Designing a minibinder against a HIT family protein

The target is a HIT family protein from the Terrabacteria group, and the sequence used may be one domain of it: MCLFCRIIHQEIPSYKIYEDEHTYAFLDIFPMSKGHTLVVPKHHSEHVLEASDETIHRCFEVIKIITKHYDEVLKATGYNIVSNVHESSGQSVFHTHFHIIPRYKVDHHLFESFKQVKEQIDLFSLHQDIKL

The starting design is a minibinder of 65 residues: QPSQKEFVKIMLIYYLEDLLKRTNDPDIQELYKAVKSKEEVDIKYFEDGLEIFTKDGRKFRIPRI

Modelled complex:
């Protein structure tokens, strides 16, 4: 039973924000911003790309509820919605989850960690190789 | 209701237990023992993870949970 499954079953305490039959949301205890929240489906899958379409849809219904609430109570002015897939993206708990990272004014600190690649990518050749 | 520090410590204990199912890294084993003990640890937050300082001055780094 993974860490987030244990939180959902209340074996581990959490700062709960929202719960229904399918979805649980709680505060990230290592927040990247005030109000940083994790939205997790109760049905276990390892990452968003393995989750069913219904699961993903229900999670986003909850994300919309929470962000509308945070517009009011936190006066958040923007959000990053993030789901990491695999260790190379920074995923460390293998239970599908979405980060809600509230932003305030022109706070773009998350994107300060994203940099263009140093070497130019040949977009034409790449497009020919990978297009569906 | 536990304090925020207690929540972080509890979360860290369970994370390390799960990690130790997949690794025998002696640094992770030592960190787990330190966090699980009654010893106070100091936790410093970074954008890509945590740094944990034990009373004897050793430093450990783990990814964001």
């Amino acid at each position: 039973m993974c860490l987030f499954c244990r939180i959902i079953h209340q074996e581990i305490p959490s700062y709960k924000i929202y719960e229904d039959e399918h979805t649980y949301a709680f505060l990230d205890i290592f927040p990247m911003s005030k109000g940083h929240t994790l939205v997790v489906p109760k049905h276990h899958s390892e990452h968003v790309l393995e989750a069913s379409d219904e699961t993903i849809h229900r999670c986003f219904e909850v994300i919309k509820i929470i962000t509308k609430h945070y517009d009011e109570v936190l006066k958040a002015t923007g959000y990053n919605i993030v789901s990491n897939v695999h260790e190379s993206s920074g995923q460390s708990v293998f239970h599908t989850h979405f980060h809600i990272i509230p932003r305030y004014k022109v706070d773009h600190h998350l994107f300060e960690s994203f940099k263009q690649v140093k070497e130019q990518i040949d977009l034409f050749s790449l497009h020919q190789d990978i297009k569906l | 209701q536990p304090s925020q520090k207690e929540f972080v410590k509890i979360m860290l204990i369970y994370y390390l237990e799960d990690l130790l199912k997949r690794t025998n890294d002696p640094d992770i084993q030592e960190l787990y023992k330190a966090v699980k003990s009654k010893e106070e640890v100091d936790i410093k937050y970074f954008e890509d993870g945590l740094e944990i300082f034990t009373k004897d001055g050793r430093k450990f780094r783990i990814p964001r949970i």

The binder has a long helix near its N-terminus and strands toward its C-terminus, and at the outset it has no reliably predicted position on the target. Each candidate is made from the running best and compared with it. All structures and binding outcomes here come from computation, and none has been measured.

1. When it comes to Y14R with P63M, predicted binding gets worse. The first change puts a positive charge in place of an aromatic ring on the binder's helix, and the second replaces a rigid loop proline with flexible methionine. The binder has no dependable placement before or after, so contacts cannot explain the decline. The starting design remains the running best.

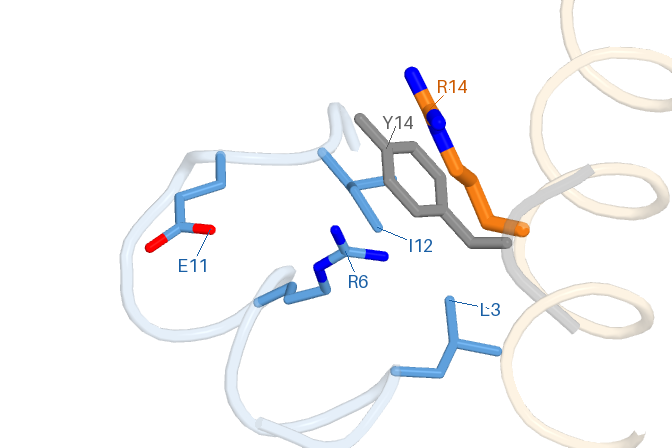
Y14R near target L3, R6, E11 and I12, with the old side chain gray, the new one orange and the target's residues blue. These views use one predicted model apiece and draw its polar contacts as dashes; the text follows the consensus of the predictions, so the two can differ.

2. With V8A and Y45T, the binder is predicted to hold the target more firmly. A definite pose emerges, in which A8 on the helix rests against target F30 and T45 on the first strand grazes the same ring. Both changes remove bulk, which may make room for that phenylalanine, though their shares cannot be separated. Both are carried forward.

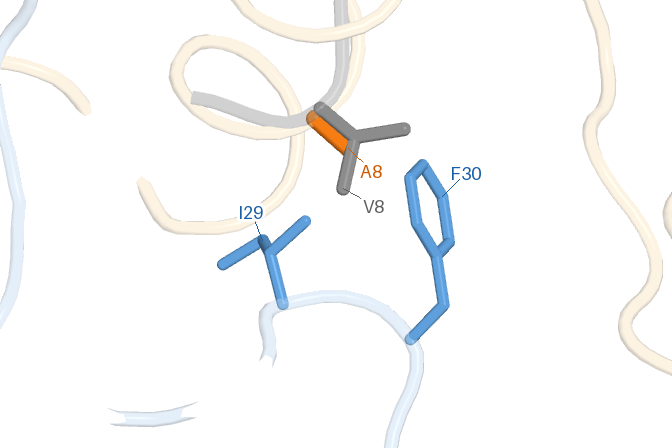
V8A beside target I29 and F30.

3. The computed effect of L50Y with R64Q is unfavorable. In the running best, L50 on the second strand lies against target F30. R64, in the binder's tail, hydrogen-bonds to the backbone of target F30, leans on target M32 and uses its own backbone to bond with target S92. After the changes the pose is uncertain again. Tyrosine may crowd the ring, or glutamine may fall short of arginine's reach. Neither is kept.

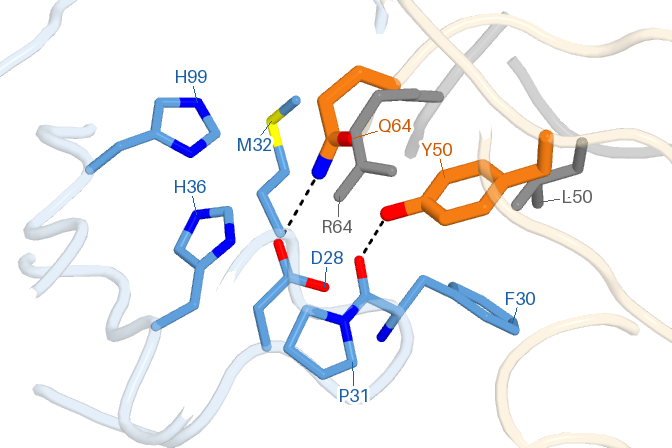
R64Q and L50Y with target D28, F30, P31, M32, H36 and H99.

4. F7M, applied to this binder, yields a much tighter predicted binder. On the helix, F7 lies against target P13, Y15 and I29; M7 keeps these partners and adds S14. Binder P2 also reaches target P13, and binder K21 no longer sits near the like charge of target R6, although binder R22 loses target F94. Flexible methionine probably follows this surface better than a rigid ring can. This candidate becomes the running best.

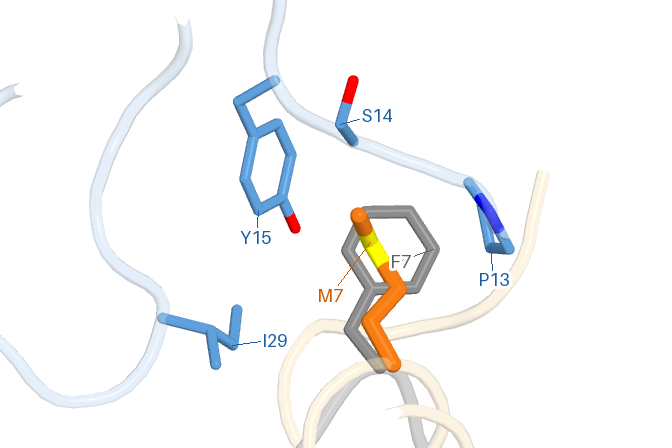
F7M against target P13, S14, Y15 and I29.

5. For T45V with I65V, modelled binding stays about where it is. Valine resembles threonine in shape and covers target F30 as before, suggesting that the hydroxyl at 45 is dispensable. The binder's last residue trades target F30 for F4. Binder Y15 and R22 gain hydrogen bonds to target S92, while binder P2 and Y14 lose contact with target P13 and R6, respectively. Gains and losses may cancel, and the running best stands.

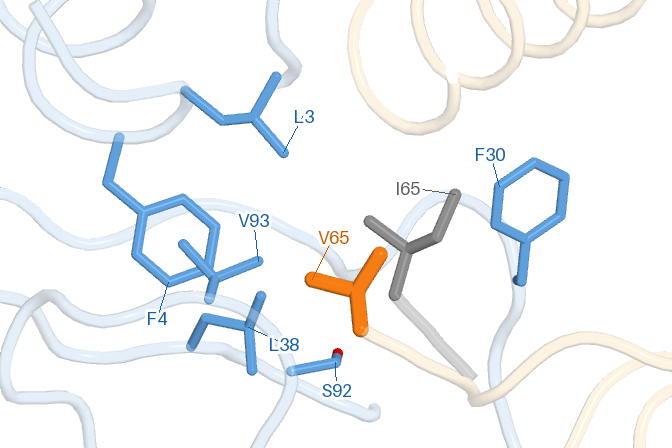
I65V among target L3, F4, F30, L38, S92 and V93.

6. When it comes to M11T with F46K, predicted binding gets better. M11 on the helix touches target L3, I7 and I29, and the shorter threonine keeps L3 and I29. Position 46, on the first strand, has no lasting target contact with either side chain. The contacts do not explain the gain, though lysine may suit a solvent-facing site better than phenylalanine. Both changes are retained.

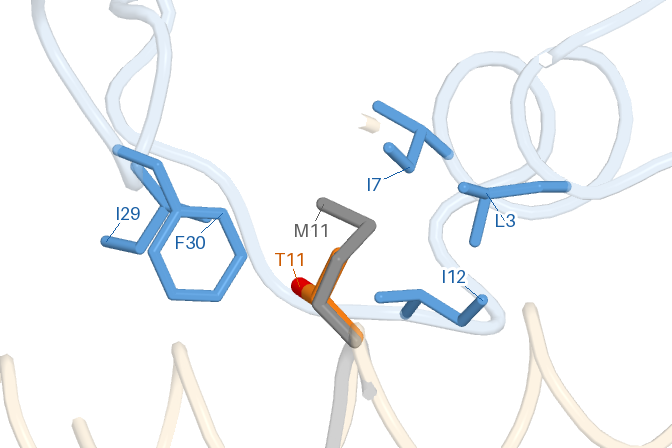
M11T near target L3, I7, I12, I29 and F30.

7. With Y15H, L19I, T23K and I65L, the binder is expected to hold the target more firmly. Where I65 meets only target F30, L65 nestles among F4, F30 and L38, a hydrophobic cluster well suited to leucine. On the helix, H15 only brushes target L3, S92 and V93, whereas the tyrosine pressed on the last two. Positions 19 and 23 make no persistent contact. Binder I10, R22 and E47 gain target I12, F94 and M32, respectively, while M7 loses target I29. The leucine is a plausible contributor but is not tested alone, and all four changes go forward.

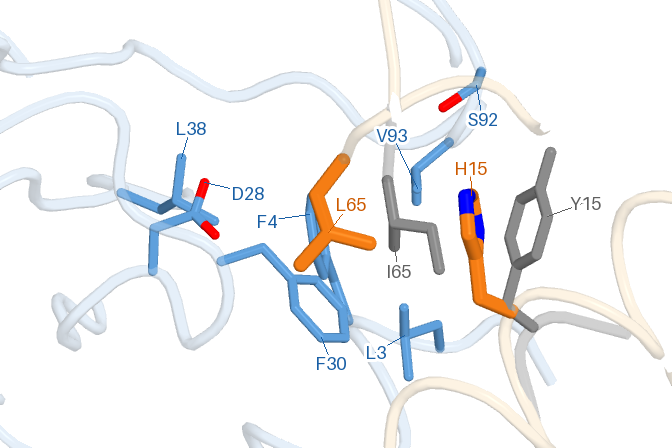
I65L and Y15H with target L3, F4, F30, L38, S92 and V93.

8. The predicted effect of E17K is essentially nil. E17, on the helix, has no stable partner on the target, and lysine brings a positive charge near target R6. Any repulsion seems small, perhaps because the flexible side chain can turn toward water. The change is not adopted.

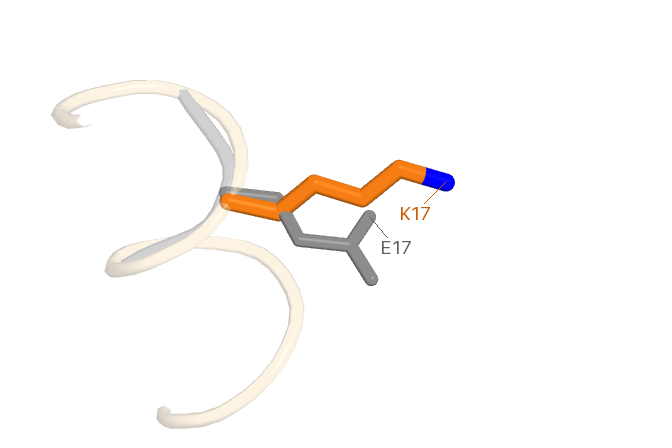
E17K, with no target residue close enough to be drawn.

9. N24P with D42E yields a binder predicted to be about equivalent to the running best. Neither the loop position 24 nor the strand position 42 engages the target, before or after. Binder Q4 settles against target Y15 without evident benefit. These outlying sites appear tolerant, and the running best is unchanged.

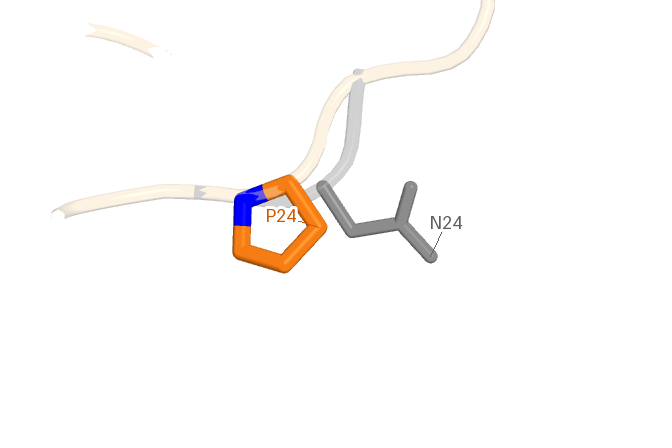
N24P, with no target residue near enough to be shown.

10. For T11V, L50R, R64V and L65E, computed binding goes down. V11 keeps the threonine's partners, but R50 leaves target F30. R64 in the running best also forms a salt bridge with target D28, and V64 retains only the backbone bond to target S92. E65 keeps target F4 and gains V93, H97, H99 and backbone bonds to S92 and V93, yet gives up F30 and L38 and puts a negative charge near D28. Lost hydrophobic cover and poorer charge pairing probably outweigh the additions. The set is dropped.

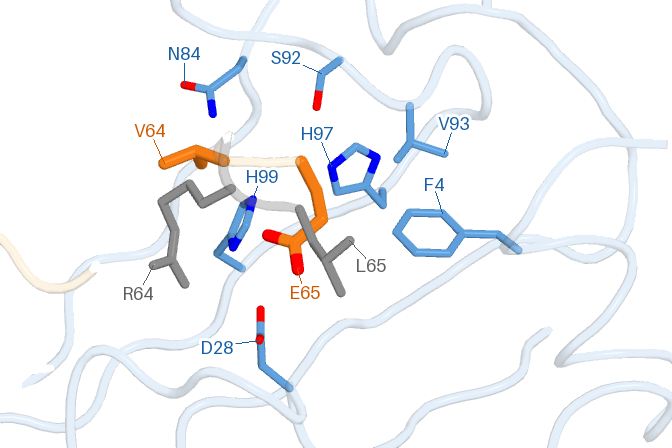
L65E and R64V with target F4, D28, S92, V93, H97 and H99.

11. When it comes to R64P, modelled binding gets worse. Proline preserves the contact with target M32 and the backbone bond to target S92, but it cannot supply the salt bridge to D28 or the hydrogen bond to the backbone of F30. Binder E47 also loses target M32. As a lone change, this points to the value of arginine's charged, hydrogen-donating tip, although proline's stiffness may contribute. R64 stays.

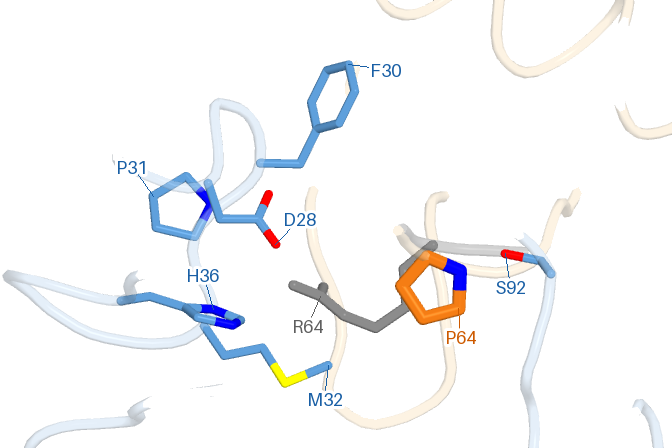
R64P beside target D28, F30, P31, M32, H36 and S92.

12. With T45S and P63F, the binder is predicted to hold the target far less firmly. S45 still touches target F30 and adds hydrogen bonds to the backbone of F30 and P31. In the tail, F63 reaches target G90 as well as the proline's partner, S92. These added contacts do not account for the decline. Losing proline may loosen the tail, or serine may support the strand less well than threonine. Both changes are discarded.

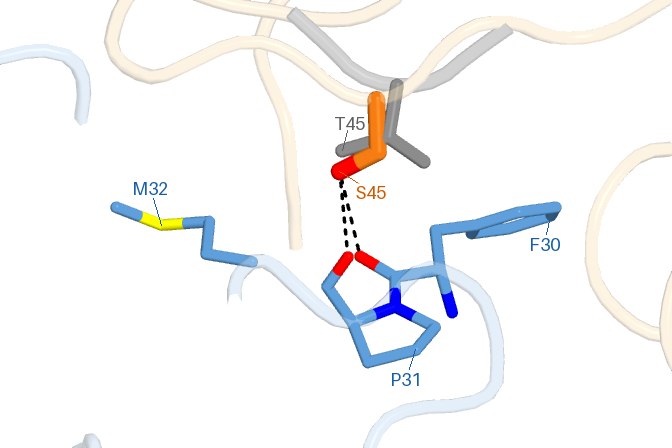
T45S next to target F30, P31 and M32.

13. The expected effect of K21E with L50P is unfavorable. On the helix, K21 grazes target M1, while E21 finds no regular partner. P50 still meets target F30, and binder I62 joins it, but binder T45, I10 and E47 lose target F30, I12 and M32, respectively. Proline lacks the backbone NH used in strand pairing, so it may distort the sheet facing F30. The running best stands.

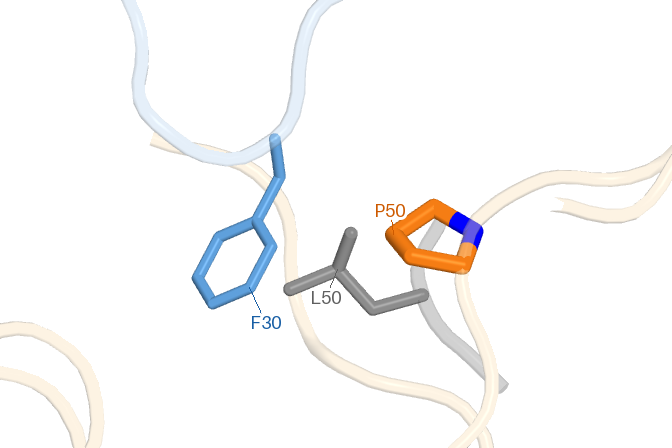
L50P at target F30, with the old binder laid onto the new pose.

14. A8Y with H15G yields a much looser predicted binder. Y8 touches target I29 as well as F30, but binder T45 and L65 both lose F30, as though the large ring displaces them. G15 retains only a glancing contact with target L3, and glycine tends to destabilize a helix. Either change could be responsible, and neither is kept.

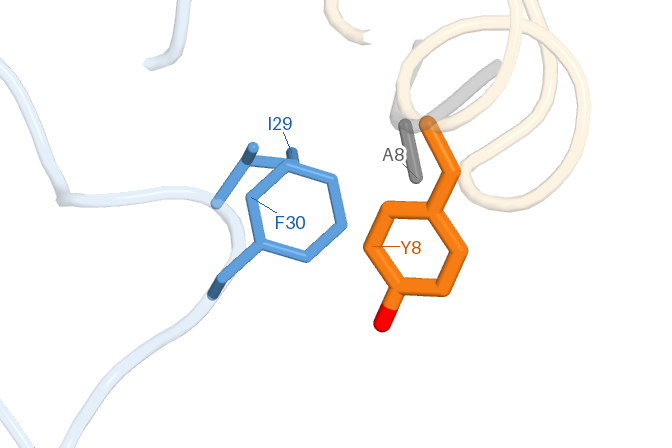
A8Y against target I29 and F30.

15. For I43V with T45M, predicted binding stays roughly put. Both first-strand positions remain against target F30, and the longer methionine also reaches P31. Binder H15 gains firmer contact with target S92, while E47 loses target M32. This side of the strand seems to accept moderately sized nonpolar side chains without rewarding the extra reach. The running best is retained.

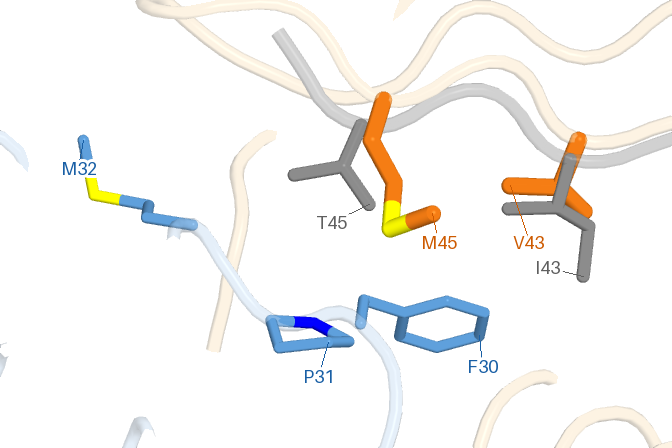
T45M and I43V beside target F30, P31 and M32.

16. When it comes to S3M with Y14D, computed binding gets worse. Position 3, just before the helix, only skims target Y15 in either form. Y14 lies against target R6 and I12; D14 keeps both, adds L3 and forms a salt bridge with R6. However, binder P2 loses target P13 and L65 loses target L38. An exposed ion pair may be a poor exchange for tyrosine's broad surface, though the change is not isolated. Both are set aside.

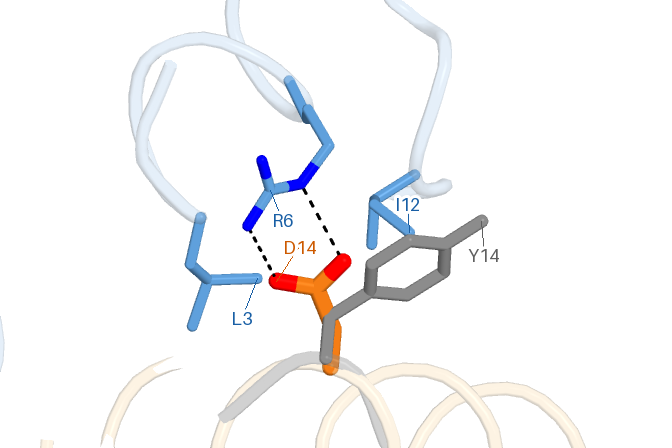
Y14D near target L3, R6 and I12.

17. With Q4D and L12F, the binder is expected to hold the target far less firmly. Both helix positions begin with only slight contact. D4 now lies against target Y15 and hydrogen-bonds to it, and F12 presses on target F30, while binder L65 loses target L38. The contacts alone hardly explain so large a drop, but another ring beside F30 may crowd its neighbors. Neither change is carried forward.

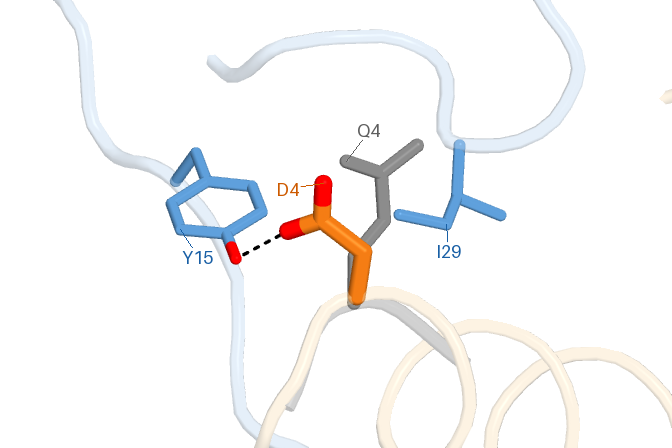
Q4D beside target Y15 and I29.

18. The predicted effect of D18W with R64N is strongly unfavorable. On the helix, D18 hydrogen-bonds to the backbone of target L3; tryptophan abandons that bond for contact with target C2 and a bond to the backbone of target S92. N64 keeps target M32 and S92 but loses the links to D28 and F30, as valine and proline do. Removing two polar anchors together may explain the size of the loss. The running best stands.

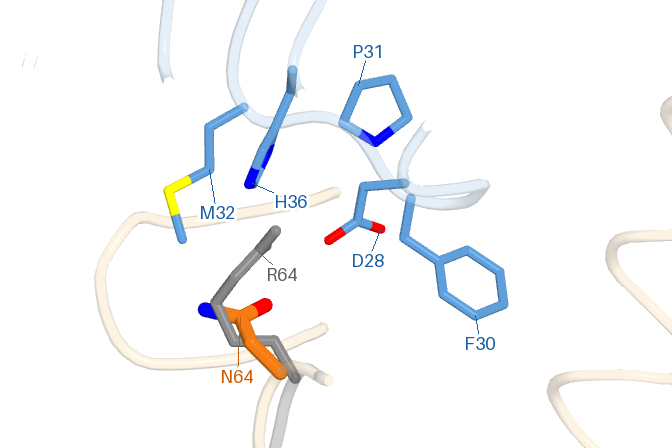
R64N with target D28, F30, P31, M32 and H36.

The best design overall is candidate 7, which carries F7M, V8A, M11T, Y15H, L19I, T23K, Y45T, F46K and I65L. It is predicted to bind far better than the start, with a confidently modelled interface.

Its sequence is: QPSQKEMAKITLIYHLEDILKRKNDPDIQELYKAVKSKEEVDIKTKEDGLEIFTKDGRKFRIPRL

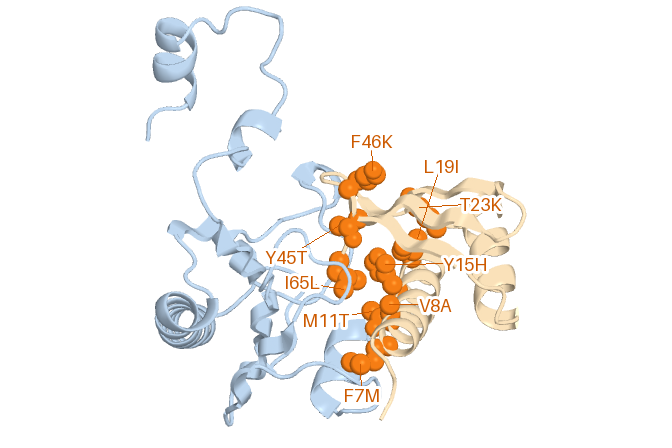
The whole final complex, with the target pale blue, the binder pale orange and the side chains that differ from the start as orange spheres.

The predictions favor a binder that surrounds target F30 with small to medium, largely nonpolar side chains, here A8, I43, T45, L50 and L65. The last of these also spans target F4 and L38. Beside it, they favor arginine at binder position 64, pairing with target D28 and hydrogen-bonding to the backbone of F30, with P63 against target S92. Binder E47 adds contact with target M32 and hydrogen bonds to H108 and S113.

Along the helix, the best-supported preference is flexible methionine over phenylalanine at position 7, facing target P13, S14 and Y15. Binder I10, T11 and Y14 together cover target L3, R6, I12, P13 and I29, while D18 accepts a hydrogen bond from the backbone of target L3. The outlying binder positions 17, 24 and 42 tolerate the changes tried.

The predictions disfavor replacing binder R64, which fares worse in every candidate that does so. More tentatively, since these changes come in combination, they disfavor aromatic bulk around target F30, a negative charge near target D28, and proline in the second strand or glycine in the helix. They do not reliably reward a new hydrogen bond or salt bridge, especially when it comes at the expense of existing packing.